Scientist: The target is a type II toxin-antitoxin system HicA family toxin from Candidatus Daviesbacteria: MPKIYTPKQVLSKFKKLGFVEDRQSGSHKILFHPQTQARAVIPVHIKELPKGTFAAILRESKITKKEFERV

The starting antibody Fv is: VH: QVQLVQSGAEVKKPGSSVKVSCKASGGSISNVITSWVRQAPGQGLEWMGGISAILGVVNYAQKFQGRVTITADESTSTAYMELSSLRSEDTAVYYCARGDEGIENHYLGFGVWGQGTLVTVSS VL: AIRMTQSPSSVSASVGDRVTITCRASQGIRKRLAWYQQKPGRAPKLLISTASNLQSGVPSRFSGGGSGRGFTLTISSLQLEDFATYYCQQSNSKVLTFGQGTKVEIK

Computed backbone of the complex, before any changes:
């Protein structure tokens, strides 16, 4: 099966990459990286992130899959 | 609990360079931003720059752009700050600093500091 | 860079006094502000993060407030161990800046 991540797993890894929580907007948590100024918008009301949603999160946040998997 | 241990005091001549080390013991430098802050005698705190080792990103304060180089070695958990073309005005205590491991969504400050390294620039 | 201006530059006060230190930013920084205490010959100590979040082990007589451009640090009942210099620091931009400091002197 393809590798599937939960919102909790993505939040944890992004915090290890230096992202800090900016706010929660309804069903989404907004993260911000102080050094790169990049944003990450992570839905938190679902059990597992669809593959396309996960890809979009990495793209917006400027985090490569390799960097993400390092943490 | 992470401790930051810096290299010892140095006396330098004008025009030379200094490289200060900052070793993290009890933790890693990979997933934090390590910053350098200096304080001239009787003066305030001055942020010089910071590095994210895992992302390979460095930011510098404008004042030091072109004279300061901040690097990190993940394998030894050590950050470095090198300041070139030293002048008497660069006499200061140089600190490394970073966030505390326990700082969650509220971290935007330096909870962990090195002991400081005195660099004296004189003829 | 975002300029941080503290006032007063120094204050002379007695044990038991209420002391308030102000920090103003040249632009909005939300609540991305920290306060530090520094005693002579020592590294700074983080007191407050995110404008109002008191750090573990810091006495409850310290409190912080504000958002946007105006921030305060308050010591509700000054103690002898509070003699120190206090700094604010913004982290809203990728270039961080400190205020110039406020020296609190005990009479």
């Amino acid at each position: 099966m393809p590798k599937i991540y939960t919102p909790k797993q993505v939040l944890s890894k992004f915090k290890k990459l230096g992202f800090v929580e900016d706010r929660q907007s309804g069903s989404h948590k907004i993260l911000f990286h102080p050094q790169t100024q990049a944003r990450a918008v992570i839905p938190v009301h679902i059990k597992e992130l669809p593959k396309g949603t996960f890809a979009a999160i990495l793209r917006e946040s400027k985090i490569t899959k390799k960097e993400f998997e390092r943490v | 609990q992470v401790q930051l241990v810096q290299s010892g005091a140095e006396v330098k001549k004008p025009g030379s360079s200094v490289k200060v080390s900052c070793k993290a013991s009890g933790g890693s430098i990979s997933n934090v931003i390590t910053s350098w802050v200096r304080q001239a005698p009787g003066q305030g705190l001055e942020w010089m720059g910071g590095i994210s080792a895992i992302l390979g990103v460095v930011n510098y304060a404008q004042k030091f752009q072109g004279r300061v180089t901040i690097t990190a070695d993940e394998s030894t958990s050590t950050a470095y700050m090198e300041l070139s073309s030293l002048r008497s005005e660069d006499t200061a205590v140089y600190y490394c600093a970073r966030g505390d491991e326990g700082i969650e969504n509220h971290y935007l400050g330096f909870g962990v500091w090195g002991q400081g390294t005195l660099v004296t620039v004189s003829s | 860079a975002i300029r941080m201006t503290q006032s007063p530059s120094s204050v002379s006060a007695s044990v038991g006094d209420r002391v308030t230190i102000t920090c103003r930013a040249s632009q909005g920084i939300r609540k991305r502000l920290a306060w530090y205490q520094q005693k002579p010959g020592r590294a700074p100590k983080l007191l407050i993060s995110t404008a109002s979040n008191l750090q573990s082990g810091v006495p409850s007589r310290f409190s912080g407030g504000g958002s946007g451009r105006g921030f305060t640090l308050t010591i509700s009942s000054l103690q002898l161990e509070d003699f120190a210099t206090y700094y604010c620091q913004q982290s809203n931009s990728k270039v961080l800046t400190f205020g110039q400091g406020t020296k609190v002197e005990i009479k």

Colleague: All structures and outcomes here are computed, with no experimental confirmation.

Scientist: Numbering sequentially along each chain, with H: for heavy, L: for light and no prefix for the target, take H:N31T. This CDR-H1 asparagine rests against K16. Does predicted binding go up, down or stay flat?

Colleague: Up, so this mutant becomes the reference that further swaps build on. Threonine only grazes K16, L17 and V71, so the contacts don't explain the gain.

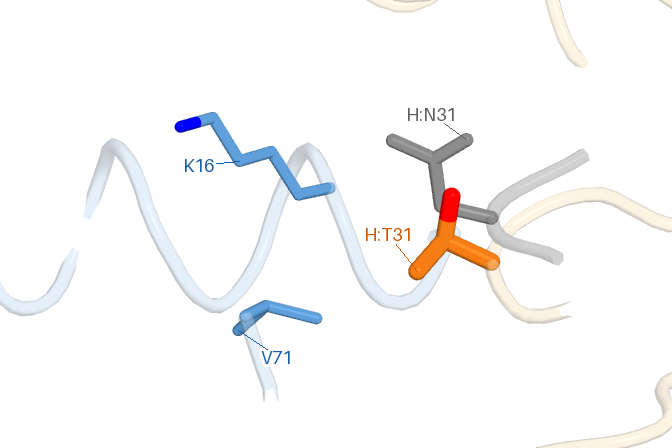
H:N31T near K16 and V71, with the old side chain gray, the new one orange and target residues blue. Each close-up shows one of several predicted models, with close polar atoms joined by dashes; the text counts only contacts that most of the models share.

Scientist: In CDR-H3, H:Y107 brushes G18 and H:L108 lies against V20. How does H:Y107H+H:L108V fare against the reference?

Colleague: It fares worse in the prediction and is dropped. Histidine meets G18 and V20, and valine keeps V20. The shorter valine may cover that hydrophobic spot less well, but either swap could be responsible.

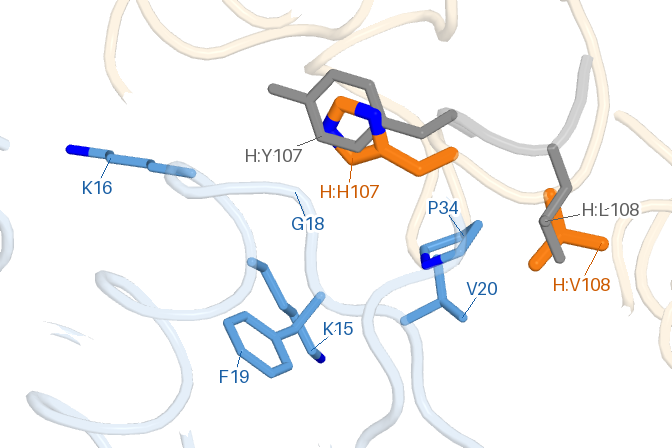
H:Y107H+H:L108V beside G18, V20 and P34.

Scientist: Suppose H:S52F+L:S93K goes in. The heavy-chain serine lightly touches Q35, the light-chain one P34 and Q37. What happens to binding?

Colleague: Predicted binding stays put, and so does the reference. Phenylalanine settles against L17, G18 and H33, while lysine finds no lasting partner. The added packing may be worth little, or the swaps may cancel.

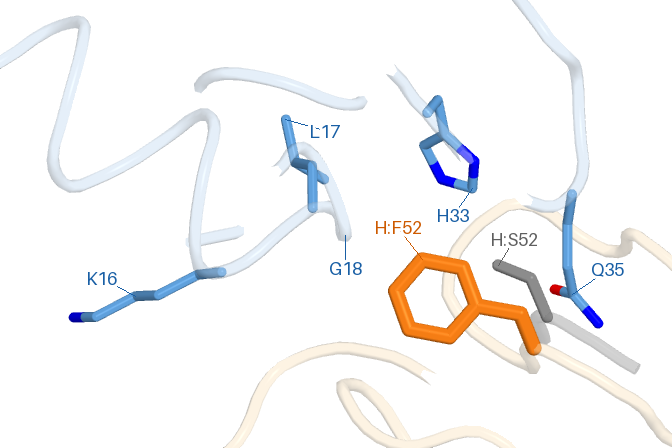
H:S52F among L17, G18, H33 and Q35.

Scientist: Does H:Y107F, removing the hydroxyl from the tyrosine that skims G18, give the target a stronger partner?

Colleague: No, an equivalent one is predicted, and tyrosine stays. Phenylalanine sits more firmly on G18, and the hydroxyl seems dispensable in this setting.

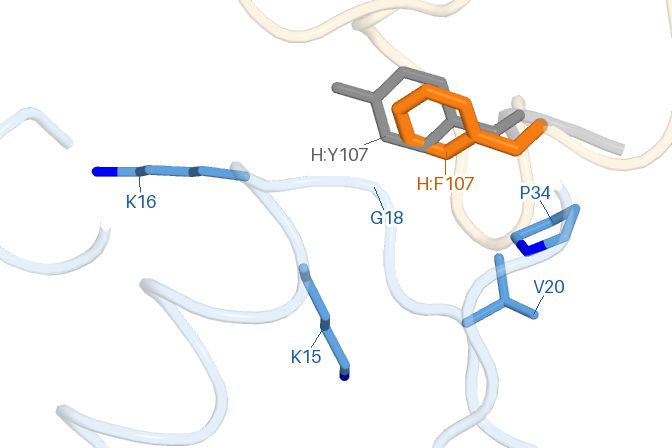
H:Y107F near K16, G18 and V20.

Scientist: H:I33 leans on Q35, and H:L55 in CDR-H2 nestles against the target's H33, I63 and E67. Is H:I33P+H:L55E bad news for binding?

Colleague: Yes, very bad news in the prediction, so neither is kept. The mutant has no reliable placement from which to read contacts. Glutamate would bring negative charge beside E67 and hydrophobic I63, and proline could distort CDR-H1, but their effects can't be separated.

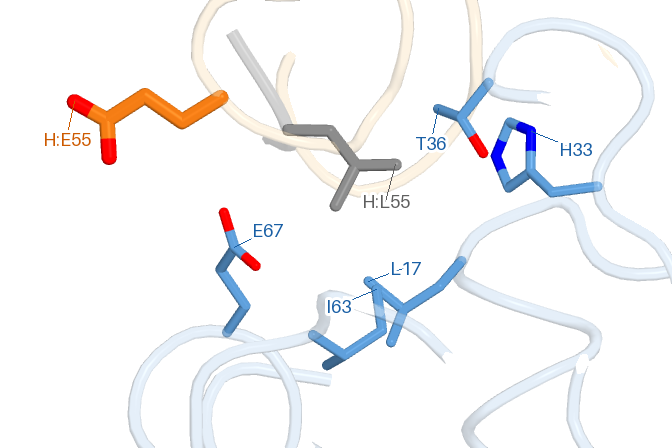
H:L55E with target residues H33, I63 and E67.

Scientist: L:R30 in CDR-L1 forms a salt bridge with D22. Up, down or flat for L:R30K?

Colleague: Flat, as modelled, so arginine remains. Lysine makes the same bridge, suggesting that either positive side chain serves.

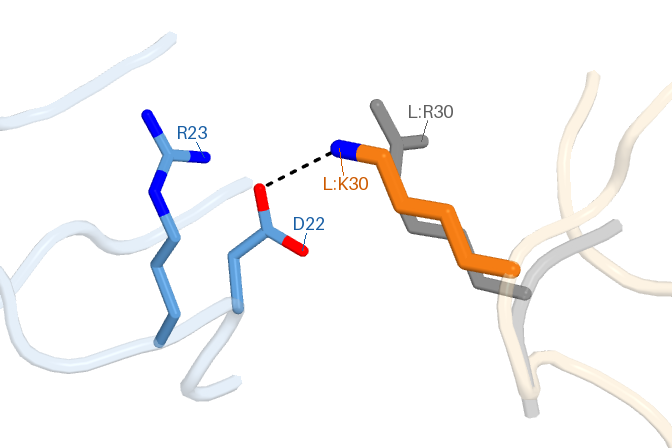
L:R30K beside D22 and R23.

Scientist: H:S52 just reaches Q35, and H:G109 has no stable contact. How does H:S52A+H:G109Y compare?

Colleague: It is predicted to fare better and becomes the reference. Neither new residue holds the target steadily, but H:N59 gains a hydrogen bond to the Q35 backbone and H:Y107 now meets L17. The benefit may be indirect, through how the loops settle.

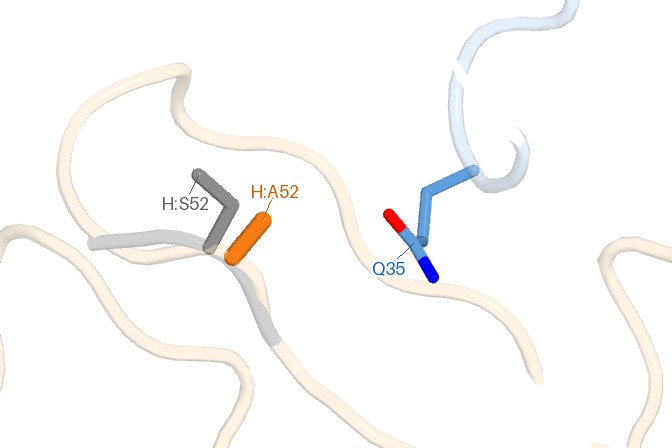
H:S52A next to Q35.

Scientist: L:R32 lies against the target's F32, while L:L96 in CDR-L3 has no regular partner. What happens with L:R32Y+L:L96R?

Colleague: Computed binding increases, and both carry forward. Tyrosine packs against F32 and D22 and hydrogen-bonds to D22, while the new arginine grazes P34. Elsewhere, H:G50 and H:I54 gain backbone hydrogen bonds to Q35 and R70 respectively, and H:A52 meets Q35 as L:K94 leaves it. A ring with a hydroxyl plausibly suits this aromatic and acidic patch, though neither swap is tested alone.

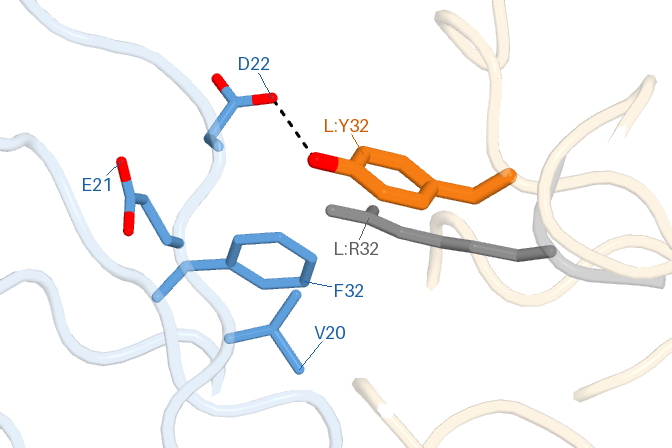
L:R32Y facing D22 and F32.

Scientist: Does H:I33T+H:L55W make a stronger partner? It replaces the isoleucine on Q35 and the leucine against the target's H33, I63 and E67.

Colleague: No, a far weaker one is predicted, and the reference stands. No trustworthy bound arrangement emerges. Tryptophan may be too large for the leucine's niche, and threonine offers less hydrophobic surface than isoleucine. Either could matter.

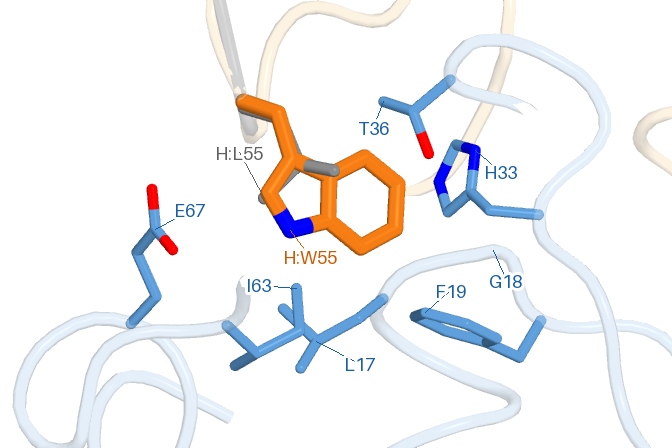
H:L55W laid onto the reference's pose, near target residues L17, H33, I63 and E67.

Scientist: H:E104 in CDR-H3 makes no persistent target contact. Is H:E104P bad news?

Colleague: Yes, for predicted binding, so glutamate stays. Proline has no steady contact either, but H:N59 loses its bond to the Q35 backbone and H:Y107 comes off L17. Restricting the backbone here may shift the loop and its neighbours.

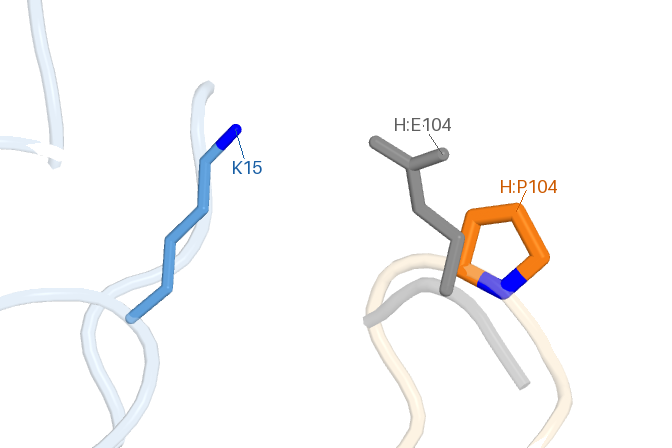
H:E104P with K15.

Scientist: H:Y107 now hydrogen-bonds to the K16 backbone and rests on L17 and G18, while L:N53 holds nothing steadily. Up, down or flat for H:Y107P+L:N53T?

Colleague: Up in the prediction, making this the reference. Proline fits against G18 and V20, and L:T53 has no lasting contact. H:T31 gains packing with K16, H:I33 with P34, and H:N59 trades packing on Q35 for another hydrogen bond to it. The compact, rigid ring may shape CDR-H3 to this surface, although the light-chain swap could contribute.

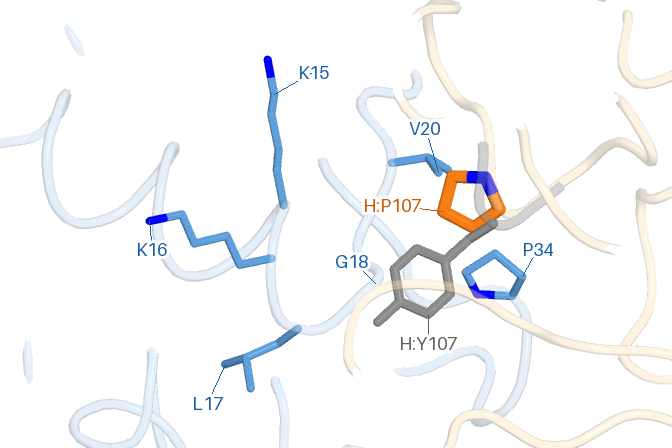
H:Y107P near K16, L17, G18 and V20.

Scientist: With L:R30 bridging to D22 and L:N92 brushing Q37, how does L:R30K+L:N92S fare?

Colleague: About equally, as computed, so neither is adopted. Serine makes a backbone hydrogen bond to Q37. Lysine keeps the bridge but lies near positively charged R23, which might offset that gain.

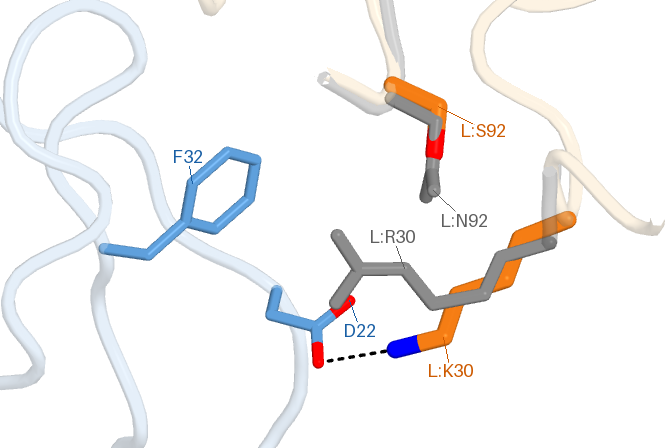
L:R30K+L:N92S with D22 and F32.

Scientist: H:A52 sits against Q35, and L:S93 skims P34 and Q37. What does H:A52Y+L:S93R do to binding?

Colleague: Predicted binding decreases sharply, and the mutant is set aside. Tyrosine hydrogen-bonds to the backbones of K16, L17 and G18 and packs widely, while arginine only grazes Q37. However, H:I33 leaves P34, and H:N59 and H:N105 lose their bonds to the Q35 and E21 backbones. The new contacts may displace more useful ones. Size alone is a doubtful explanation, since the earlier mutant with phenylalanine here holds level.

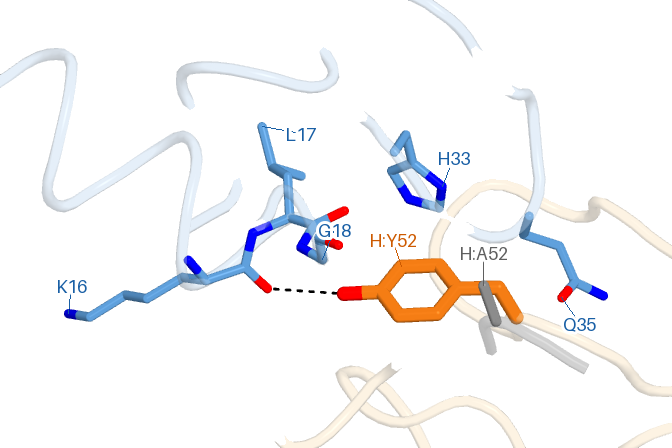
H:A52Y among K16, L17, G18, H33 and Q35.

Scientist: H:I33 covers P34 and Q35, both of which L:R96 touches lightly. Does H:I33Y+L:R96Q offer a stronger partner?

Colleague: No, a weaker one is expected, leaving the reference unchanged. Both new residues reach Q35, glutamine only faintly, and neither keeps P34. H:G50 and H:A52 lose their hold on Q35, and H:T31 on K16. The larger ring may push these neighbours away, though the glutamine could share the blame.

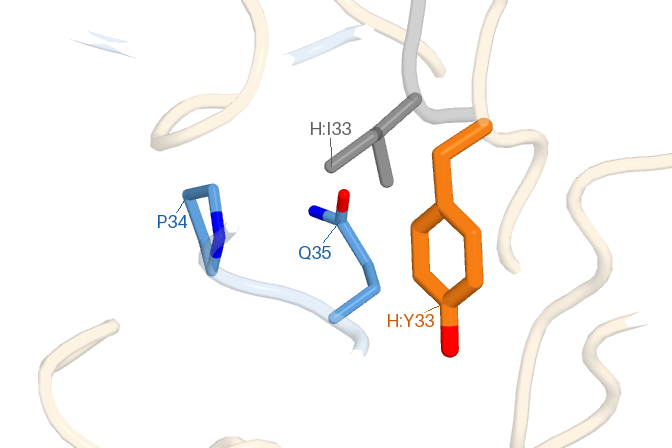
H:I33Y beside P34 and Q35.

Scientist: Is H:I33V+H:P107G bad news? It trims the isoleucine on P34 and Q35 and removes the proline ring from G18 and V20.

Colleague: Yes, modelled binding falls, and neither is retained. Valine keeps only Q35, and glycine merely brushes G18 and P34. H:I54 and H:V57 lose their backbone bonds to R70 and Q35, and H:L55 leaves E67. Less packing surface and a looser CDR-H3 are both plausible causes.

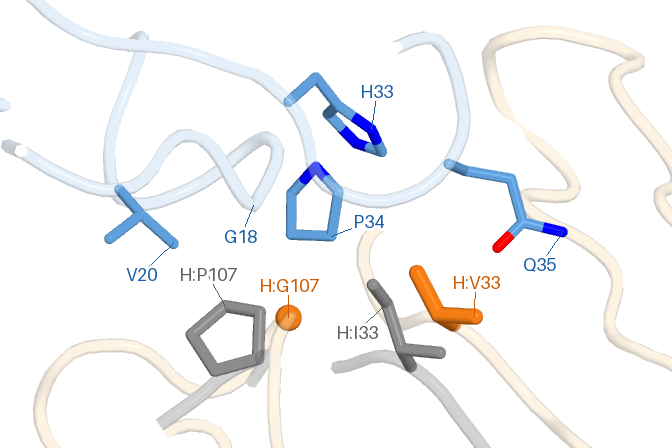
H:I33V+H:P107G near G18, V20, P34 and Q35.

Scientist: Which design is best overall?

Colleague: The one carrying H:N31T+H:S52A+H:Y107P+H:G109Y+L:R32Y+L:N53T+L:L96R. It has a confidently modelled interface and is predicted to bind far better than the start: VH: QVQLVQSGAEVKKPGSSVKVSCKASGGSISTVITSWVRQAPGQGLEWMGGIAAILGVVNYAQKFQGRVTITADESTSTAYMELSSLRSEDTAVYYCARGDEGIENHPLYFGVWGQGTLVTVSS VL: AIRMTQSPSSVSASVGDRVTITCRASQGIRKYLAWYQQKPGRAPKLLISTASTLQSGVPSRFSGGGSGRGFTLTISSLQLEDFATYYCQQSNSKVRTFGQGTKVEIK

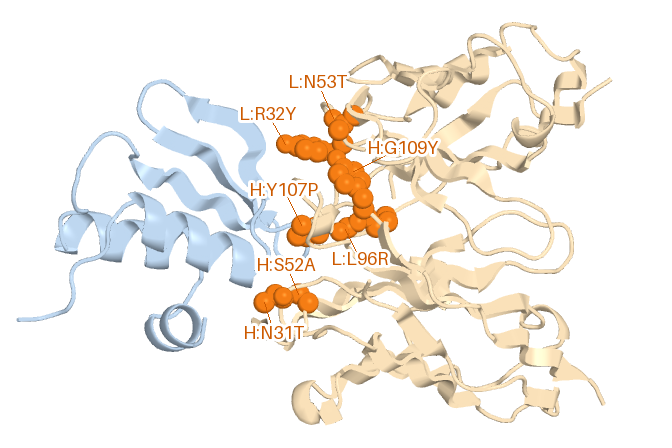
The whole final complex, target pale blue and binder pale orange, with side chains that differ from the start as orange spheres.

Scientist: What does this target want from a binder?

Colleague: The predictions favor enclosing Q35 with hydrogen bonds from H:N59 and the backbones of H:G50 and H:V57, with a small H:A52 alongside. They favor medium-sized aliphatic side chains around it: H:I33 on P34 and Q35, H:I54 on L17, and H:L55 against H33, I63 and E67. In CDR-H3, they favor compact H:P107 on G18 and V20, and hydrophobic H:L108 across V20, F32 and P34. Near D22, they favor a positive residue at L:30 and tyrosine at L:32.

They disfavor proline at H:104 and every mutant that replaces H:I33, H:L55 or H:L108, as well as the one with tyrosine at H:52. Most of these swaps come in pairs, so individual preferences remain inferences. Avoid gaining new contacts at the expense of the network around P34 and Q35.